# A minibinder for a Microgenomates NUDIX hydrolase

Our target is a NUDIX hydrolase from the Microgenomates group.

Target sequence: MKQINQKVVVGGVIVHDNKVLIVQRASDEEAYPDLWEVPSGKKESLEKVTNAVLREVKEETGLTAEIIKMIDVFNFSVEKSDEIRDVTQINFLLKLVDNSEVKLSNEHQNFAWITKDEINNYNLSEETKSAITKAFI

Starting binder: MERLTATLSHGDDEIRVEAKVRKINEDFVNLHITITNAKGEKVAPDGNQIIERELAELVQLAKAAHYFKKYGGDVSLDDVDIELEWEDIEN

The two are predicted to dock like this:
Amino acid sequence: MKQINQKVVVGGVIVHDNKVLIVQRASDEEAYPDLWEVPSGKKESLEKVTNAVLREVKEETGLTAEIIKMIDVFNFSVEKSDEIRDVTQINFLLKLVDNSEVKLSNEHQNFAWITKDEINNYNLSEETKSAITKAFI
Amino acid sequence: MERLTATLSHGDDEIRVEAKVRKINEDFVNLHITITNAKGEKVAPDGNQIIERELAELVQLAKAAHYFKKYGGDVSLDDVDIELEWEDIEN
């Protein structure tokens, strides 16, 4: 029987000029290769979620952002070979504080700034599409 | 110690997400999470999650919604009864 591990993931829905940043997972990722997502990552145990999201955005995209508000919280499971990861993802609406260019880490292969009308052009999860849609309200 | 329970229900279907809430410091708690159905049966192994105390309710509701969609029948979450309860336990 696999062990269940509870994790908190933070996601950043970054808005700039009426567009949202999405990033594409690397092709060699163990889970969900090539899937499009918002910049996201695990928080550390004693790390506030607001600090975690800004840190992950900087690490993954090179961007410096500030938090506008929490958008949503949703839960999902990821089955791994030796564990089930029960993930609570907390998404934040972010805005850029400068005009820095995106510089992806090796965790992602591509990025795009998309409009609301372009959401369905990308292989995004339904939960991620919902979070992005809320950013255009 | 406190207990935080999120319950989603509709008809005979129910998911309870119960956490024993243990303070770690001024900002953080550990949630020892148990998830059960209407019959009191566990639907997942127990888990632990460290989070800011002010986010505990959102975490519990998100889990309850997730497990209710998985085990709670084919009912829209708009039609589900939602209950949150804090209670003091032990000491």
């Amino acid at each position: 029987m696999k062990q269940i591990n509870q994790k908190v993931v933070v996601g950043g829905v970054i808005v700039h000029d009426n567009k949202v940043l999405i990033v594409q997972r690397a092709s060699d990722e163990e889970a969900y290769p090539d899937l499009w997502e918002v910049p996201s990552g695990k928080k550390e145990s004693l790390e506030k979620v607001t600090n975690a999201v800004l840190r992950e955005v900087k690490e993954e995209t090179g961007l410096t952002a500030e938090i506008i508000k929490m958008i949503d919280v949703f839960n999902f499971s990821v089955e791994k070979s030796d564990e089930i990861r029960d993930v609570t993802q907390i998404n934040f609406l972010l805005k850029l504080v400068d005009n820095s260019e995106v510089k992806l880490s090796n965790e992602h292969q591509n990025f795009a700034w998309i409009t609301k009308d372009e959401i369905n052009n990308y292989n995004l999860s339904e939960e991620t599409k919902s979070a992005i849609t809320k950013a255009f309200i | 110690m406190e207990r935080l329970t999120a319950t989603l229900s509709h008809g005979d279907d129910e998911i309870r997400v119960e956490a024993k809430v243990r303070k770690i410091n001024e900002d953080f708690v550990n949630l020892h999470i148990t998830i059960t159905n209407a019959k009191g049966e566990k639907v997942a192994p127990d888990g632990n999650q460290i989070i800011e105390r002010e986010l505990a309710e959102l975490v519990q509701l998100a889990k309850a919604a997730h497990y209710f969609k998985k085990y709670g029948g084919d009912v829209s979450l708009d039609d589900v009864d939602i209950e949150l309860e804090w209670e003091d336990i032990e000491n």

Every structure and every effect on binding here is a computer prediction, not a measurement.

## The binder's strands and helix

We begin with I24V+I50E+I51F, predicted to perform far worse against the target than its parent, the best design so far. In the parent, I50 lies against target S45 and hydrogen-bonds through its backbone to target K43, I51 touches target V8, and I24 grazes target L46. The variant cannot be placed reliably, so charge at 50 and bulk at 51 are only suspects. Mutations carry forward only when they beat the parent, so these are dropped.

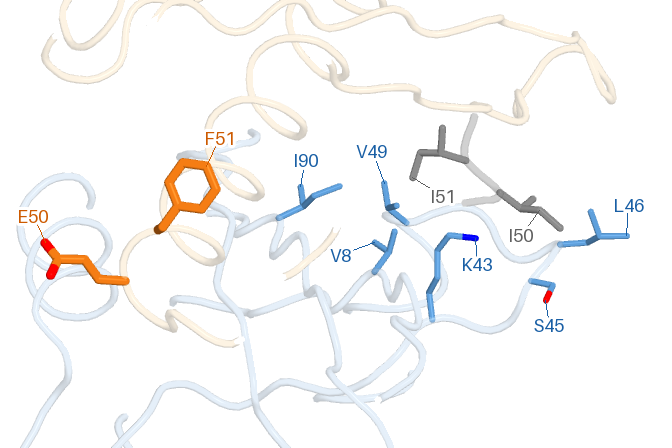
I50E and I51F, overlaid on the parent's pose near target V8, K43 and S45, with old side chains gray, new ones orange and target residues blue. Throughout, dashed lines are the polar contacts of just the one model drawn; only those that persist from model to model count as bonds in the text.

With D27S+I51L+A62L, modelled binding moves sharply downward, and no dependable pose emerges. Serine cannot keep D27's salt bridge to target K48, leucine reshapes the side chain facing target V8, and A62L may crowd target V73 and F74.

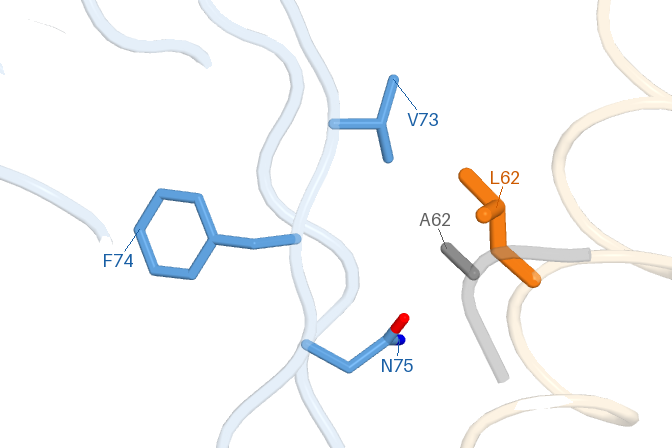
A62L beside target V73, F74 and N75.

The F28Q+Q49W+K63A variant loses much of its predicted affinity. Look at what these positions do in the parent: F28 rests on target L46, E47 and K48, Q49 reaches target Q6, K7 and V8, and K63 bonds to target Q6, N75, T88 and D86. With all three altered, the model finds no trustworthy placement.

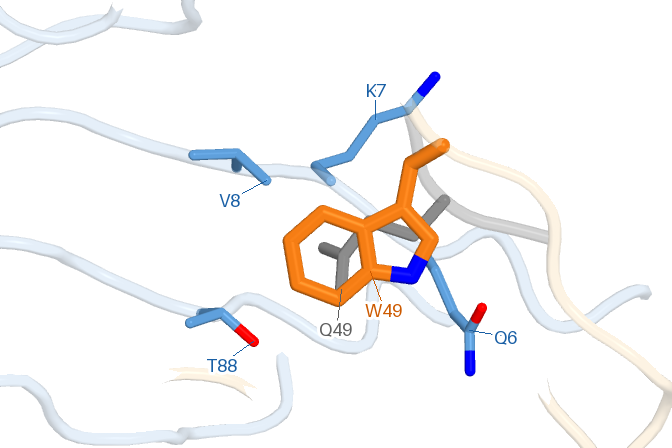
Q49W among target Q6, K7, V8 and T88.

## Facing the target's K43–K48 loop

Carrying F28V+Q49H+I50W, the binder is expected to bind far worse than the parent. Its pose is uncertain, but valine offers the target's loop less surface than phenylalanine, while tryptophan may be too large beside target S45.

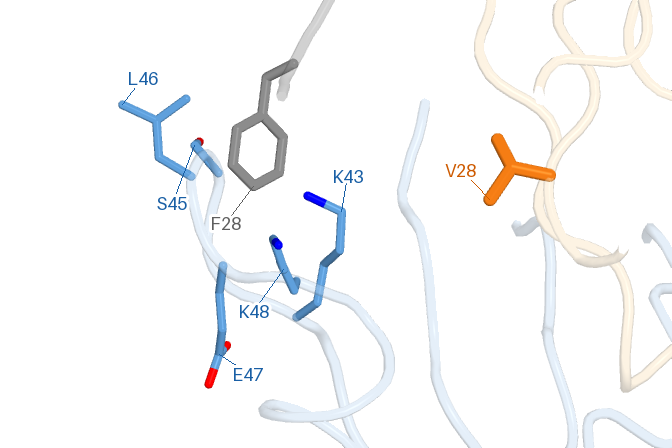
F28V on the parent's pose, facing target L46, E47 and K48.

Next, F28N+Q49G+E52D is predicted to perform far worse than the parent, and this time we have contacts to inspect. N28 retains only target L46, and G49 merely brushes target Q6. D52 still touches target K48 and hydrogen-bonds to the backbone of target V49, so the trimming at 28 and 49 seems the likelier cause. The binder also loses touch with target S45, F74 and F76.

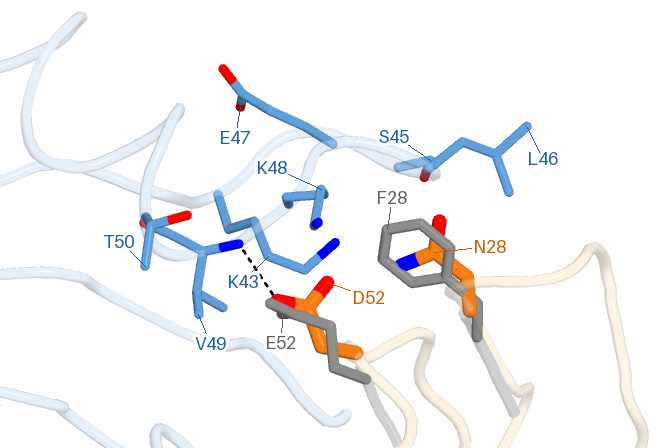
E52D and F28N along target L46, E47, K48 and V49.

Per the model, binding after F28Y+E52Q+L58S moves far downward. Y28 gains hydrogen bonds to the backbone of target L46, E47 and K48, and Q52 keeps glutamate's contacts. But S58 gives up target M70, binder D27 lets go of target K48, and I50 loses its bond to target K43. New hydrogen bonds apparently do not cover those losses.

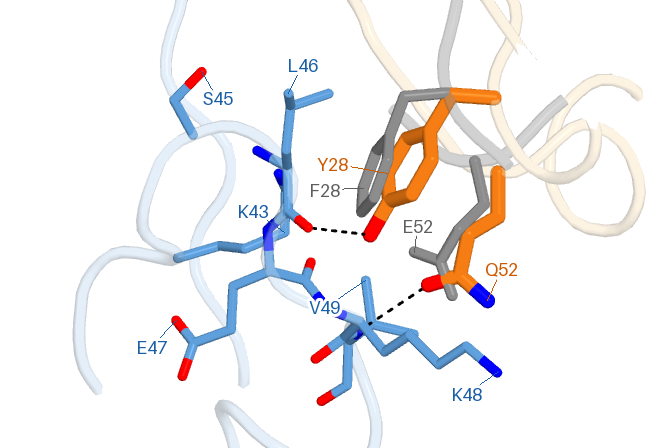
F28Y and E52Q beside target L46, E47, K48 and V49.

The F28L+G47R+I82L variant suffers a large loss of computed affinity and has no credible pose. Leucine keeps position 28 hydrophobic but removes its flat ring, and arginine adds bulk where G47 just skims target Q6. Binder I82 has no steady contact to lose.

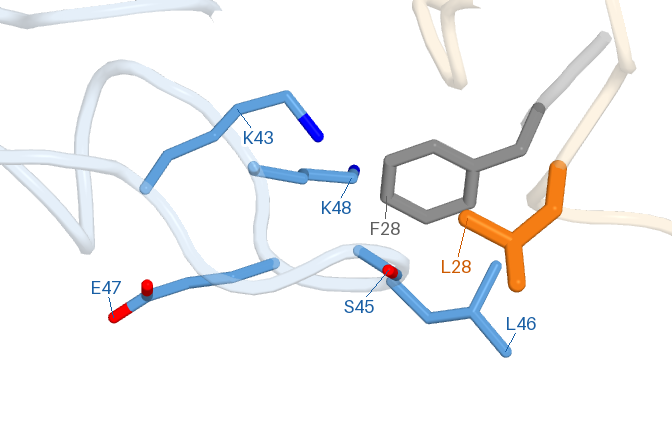
F28L superimposed on the parent's pose near target L46, E47 and K48.

With F28Y+P45W+H66L, the binder is predicted to bind much worse. Besides the hydroxyl at 28, we have a large ring replacing the proline against target I4, and leucine replacing the histidine against target N75 and F76. The placement is too doubtful to tell us which matters.

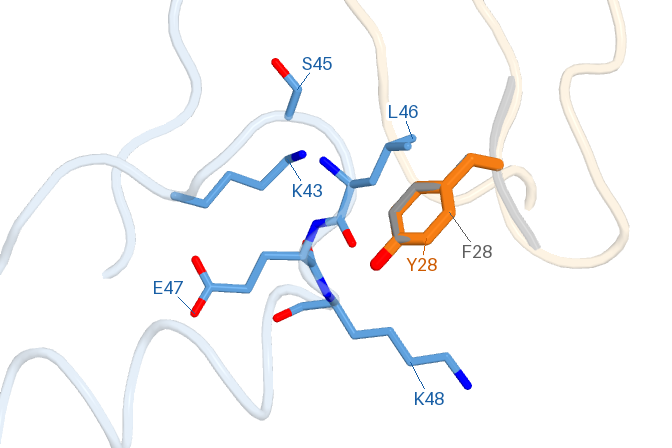
F28Y, shown on the parent's pose, with target L46, E47 and K48.

Against the target, F28V+Q49S+Y67N performs far worse in the model. All three side chains shrink, perhaps falling short of the target's loop, its V8 and its D86, which Y67 hydrogen-bonds to in the parent. Without a reliable pose, that remains conjecture.

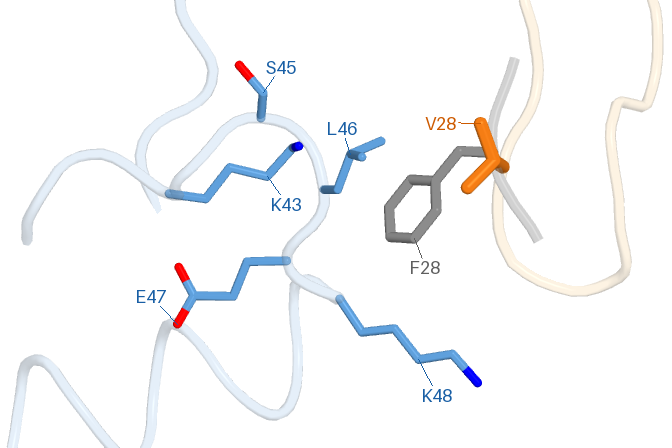
F28V laid onto the parent's pose by target K43 and S45 through K48.

## Helix 1 and the target's strands

After I33Q+A62G+K63E, predicted binding moves downward. Q33 gains a hydrogen bond to target Q6, but G62 no longer rests on target V73 and F74. E63 keeps its bond to target Q6, loses target N75 and T88, and puts negative charge beside target D86. Turning a salt bridge into a repulsion plausibly contributes.

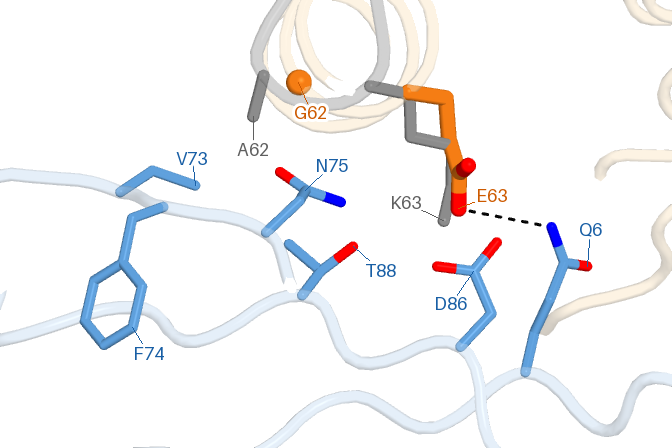
K63E and A62G near target Q6, V73, F74, N75, D86 and T88.

The F28W+E52D+K63R variant loses predicted affinity heavily, with no convincing placement. These mutations look conservative: ring for ring, acid for acid, base for base. Size and shape may matter too, at the target's loop or around its D86, but we have no contacts to check.

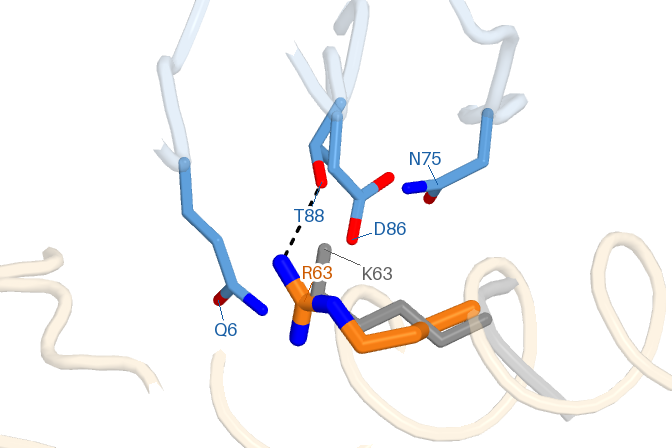
K63R among target Q6, N75, D86 and T88.

## Strand 4 and its neighbours

Carrying N48W+E52D+L55Q, the binder is expected to bind worse than the parent. W48, for all its size, still only grazes target Q6. D52 keeps its backbone partner, target V49, and now also nestles against it. Q55 stays on that valine, though an amide probably suits it less than leucine does. Elsewhere, binder Q49 loses target K7 and V8, and A62 loses target F74.

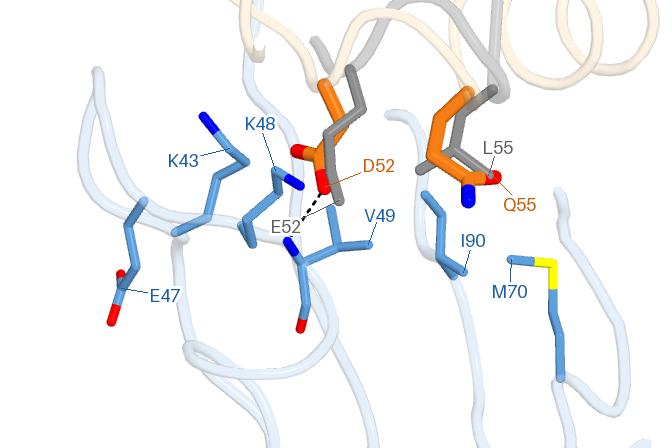
E52D and L55Q near target K48, V49 and M70.

Now D46Q+Q49L+E52P, which is predicted to perform far worse than the parent. Position 46 stays clear of the target. L49 lies along target Q6, K7 and V8 without glutamine's hydrogen bond. P52 loses target K48 and the bond to target V49; proline, having no backbone NH, may also distort the strand. Consistent with that, binder I50 and I51 lose target S45 and V8.

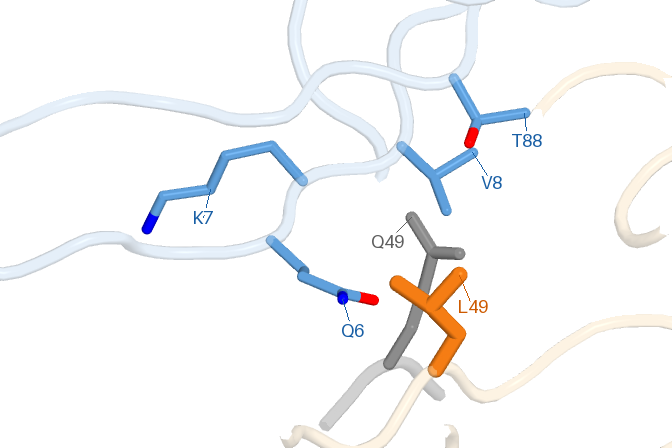
Q49L beside target Q6, K7, V8 and T88.

Computed binding after D46Q+E52V+V59I drops steeply, and the pose is unresolved. In the parent, D46 makes no steady contact and V59 hardly reaches target T88. Suspicion therefore falls on V52, whose side chain offers neither charge nor hydrogen bonding beside target K48 and V49.

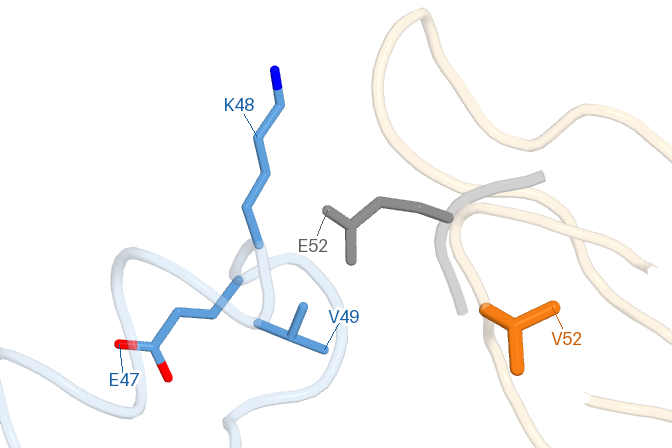
E52V overlaid on the parent's pose near target E47, K48 and V49.

The Q49R+I51V+Y67F variant loses a great deal of modelled affinity. R49 hydrogen-bonds to target Q6, T88 and the backbone of D86, but binder K63 loses target N75 and T88, perhaps through competition between the two positive side chains. Meanwhile, the shorter V51 scarcely meets target V8, and F67 lacks the hydroxyl that bonds to target D86.

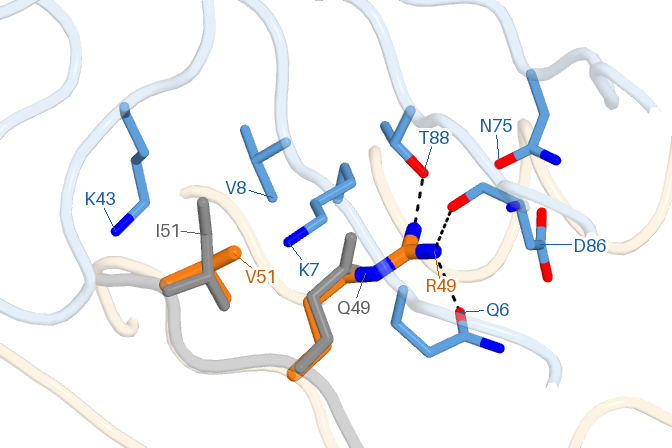
Q49R and I51V near target Q6, V8, D86 and T88.

Carrying G47S+E52D+S76P, the binder is predicted to bind better than the parent. S47 touches target I4 and hydrogen-bonds to target Q6, which glycine only skims. D52 keeps its bond to target V49 and forms a salt bridge with target K48, as does binder E54, while D27 loses its own. Binder L55 reaches target M70, and the bonds to target K7 and K43 disappear. P76 has no steady contact. We have seen E52D in losing combinations, so we cannot credit it alone. All three mutations carry forward into the new parent.

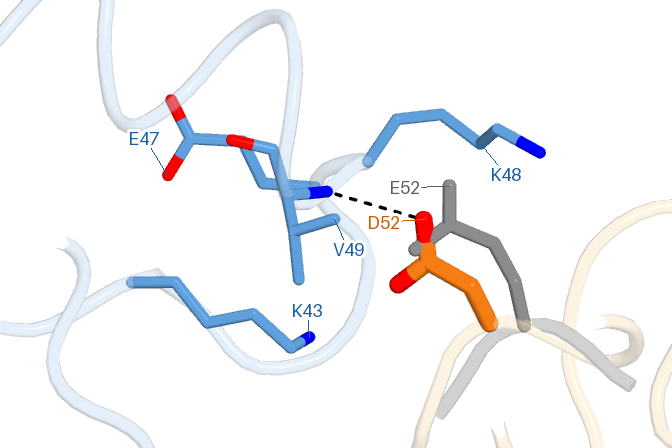
E52D beside target K43, E47, K48 and V49.

Against the target, A44V+Q49M+H66F performs better in the model than this new parent. V44 keeps target I4 with a larger hydrophobic side chain. M49 retains target Q6 but gives up target V8 and T88. F66 trades histidine's hydrogen bonds for close contact across target N75, F76 and S77, a surface that may suit a nonpolar ring. Binder K63 also recovers its bond to target N75 and its salt bridge with target D86. The contributions cannot be separated, and we keep all three mutations.

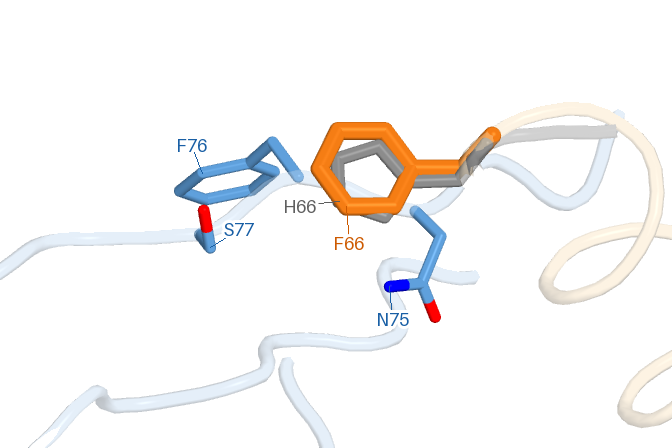
H66F against target N75, F76 and S77.

## The interface as a whole

The best design combines A44V+G47S+Q49M+E52D+H66F+S76P. It has a confidently modelled interface and is predicted to bind far better than the start.

Final binder: MERLTATLSHGDDEIRVEAKVRKINEDFVNLHITITNAKGEKVVPDSNMIIDRELAELVQLAKAAFYFKKYGGDVPLDDVDIELEWEDIEN

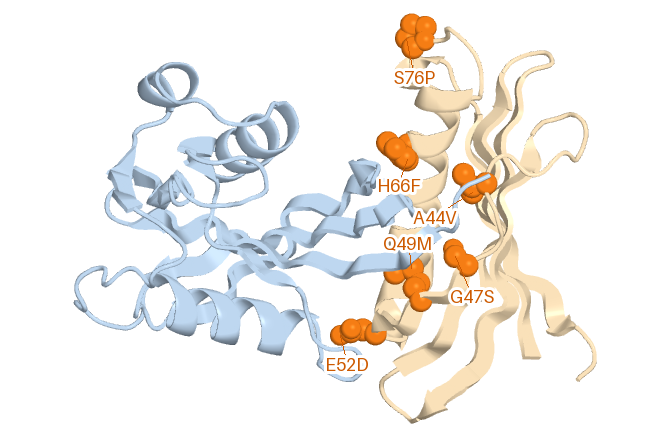
The final complex, with the target pale blue, the binder pale orange and side chains that differ from the start as orange spheres.

So what does this target want? Mutations always come in groups here, so each preference is an inference.

At the target's loop, the predictions favor phenylalanine at binder position 28, against L46, E47 and K48; every variant replacing it fares far worse. They also favor acids at binder 52 and 54, beside target K48.

Along the target's strands, they favor hydrophobic side chains: binder V44 on target I4, M49 on Q6, I51 on V8, L55 on V49 and M70, L58 and the small A62 on V73, and F66 across N75, F76 and S77. Binder I50 likewise rests on the target's loop at S45. The favored polar contacts come from binder S47 to target Q6, K63 to target Q6, N75, T88 and D86, and Y67 to target D86.

The predictions argue against negative charge at binder 63, arginine nearby at 49, proline or valine at 52, and smaller or more polar replacements at 51, 55 and 58. They do not favor extra hydrogen bonds that come at the expense of these contacts.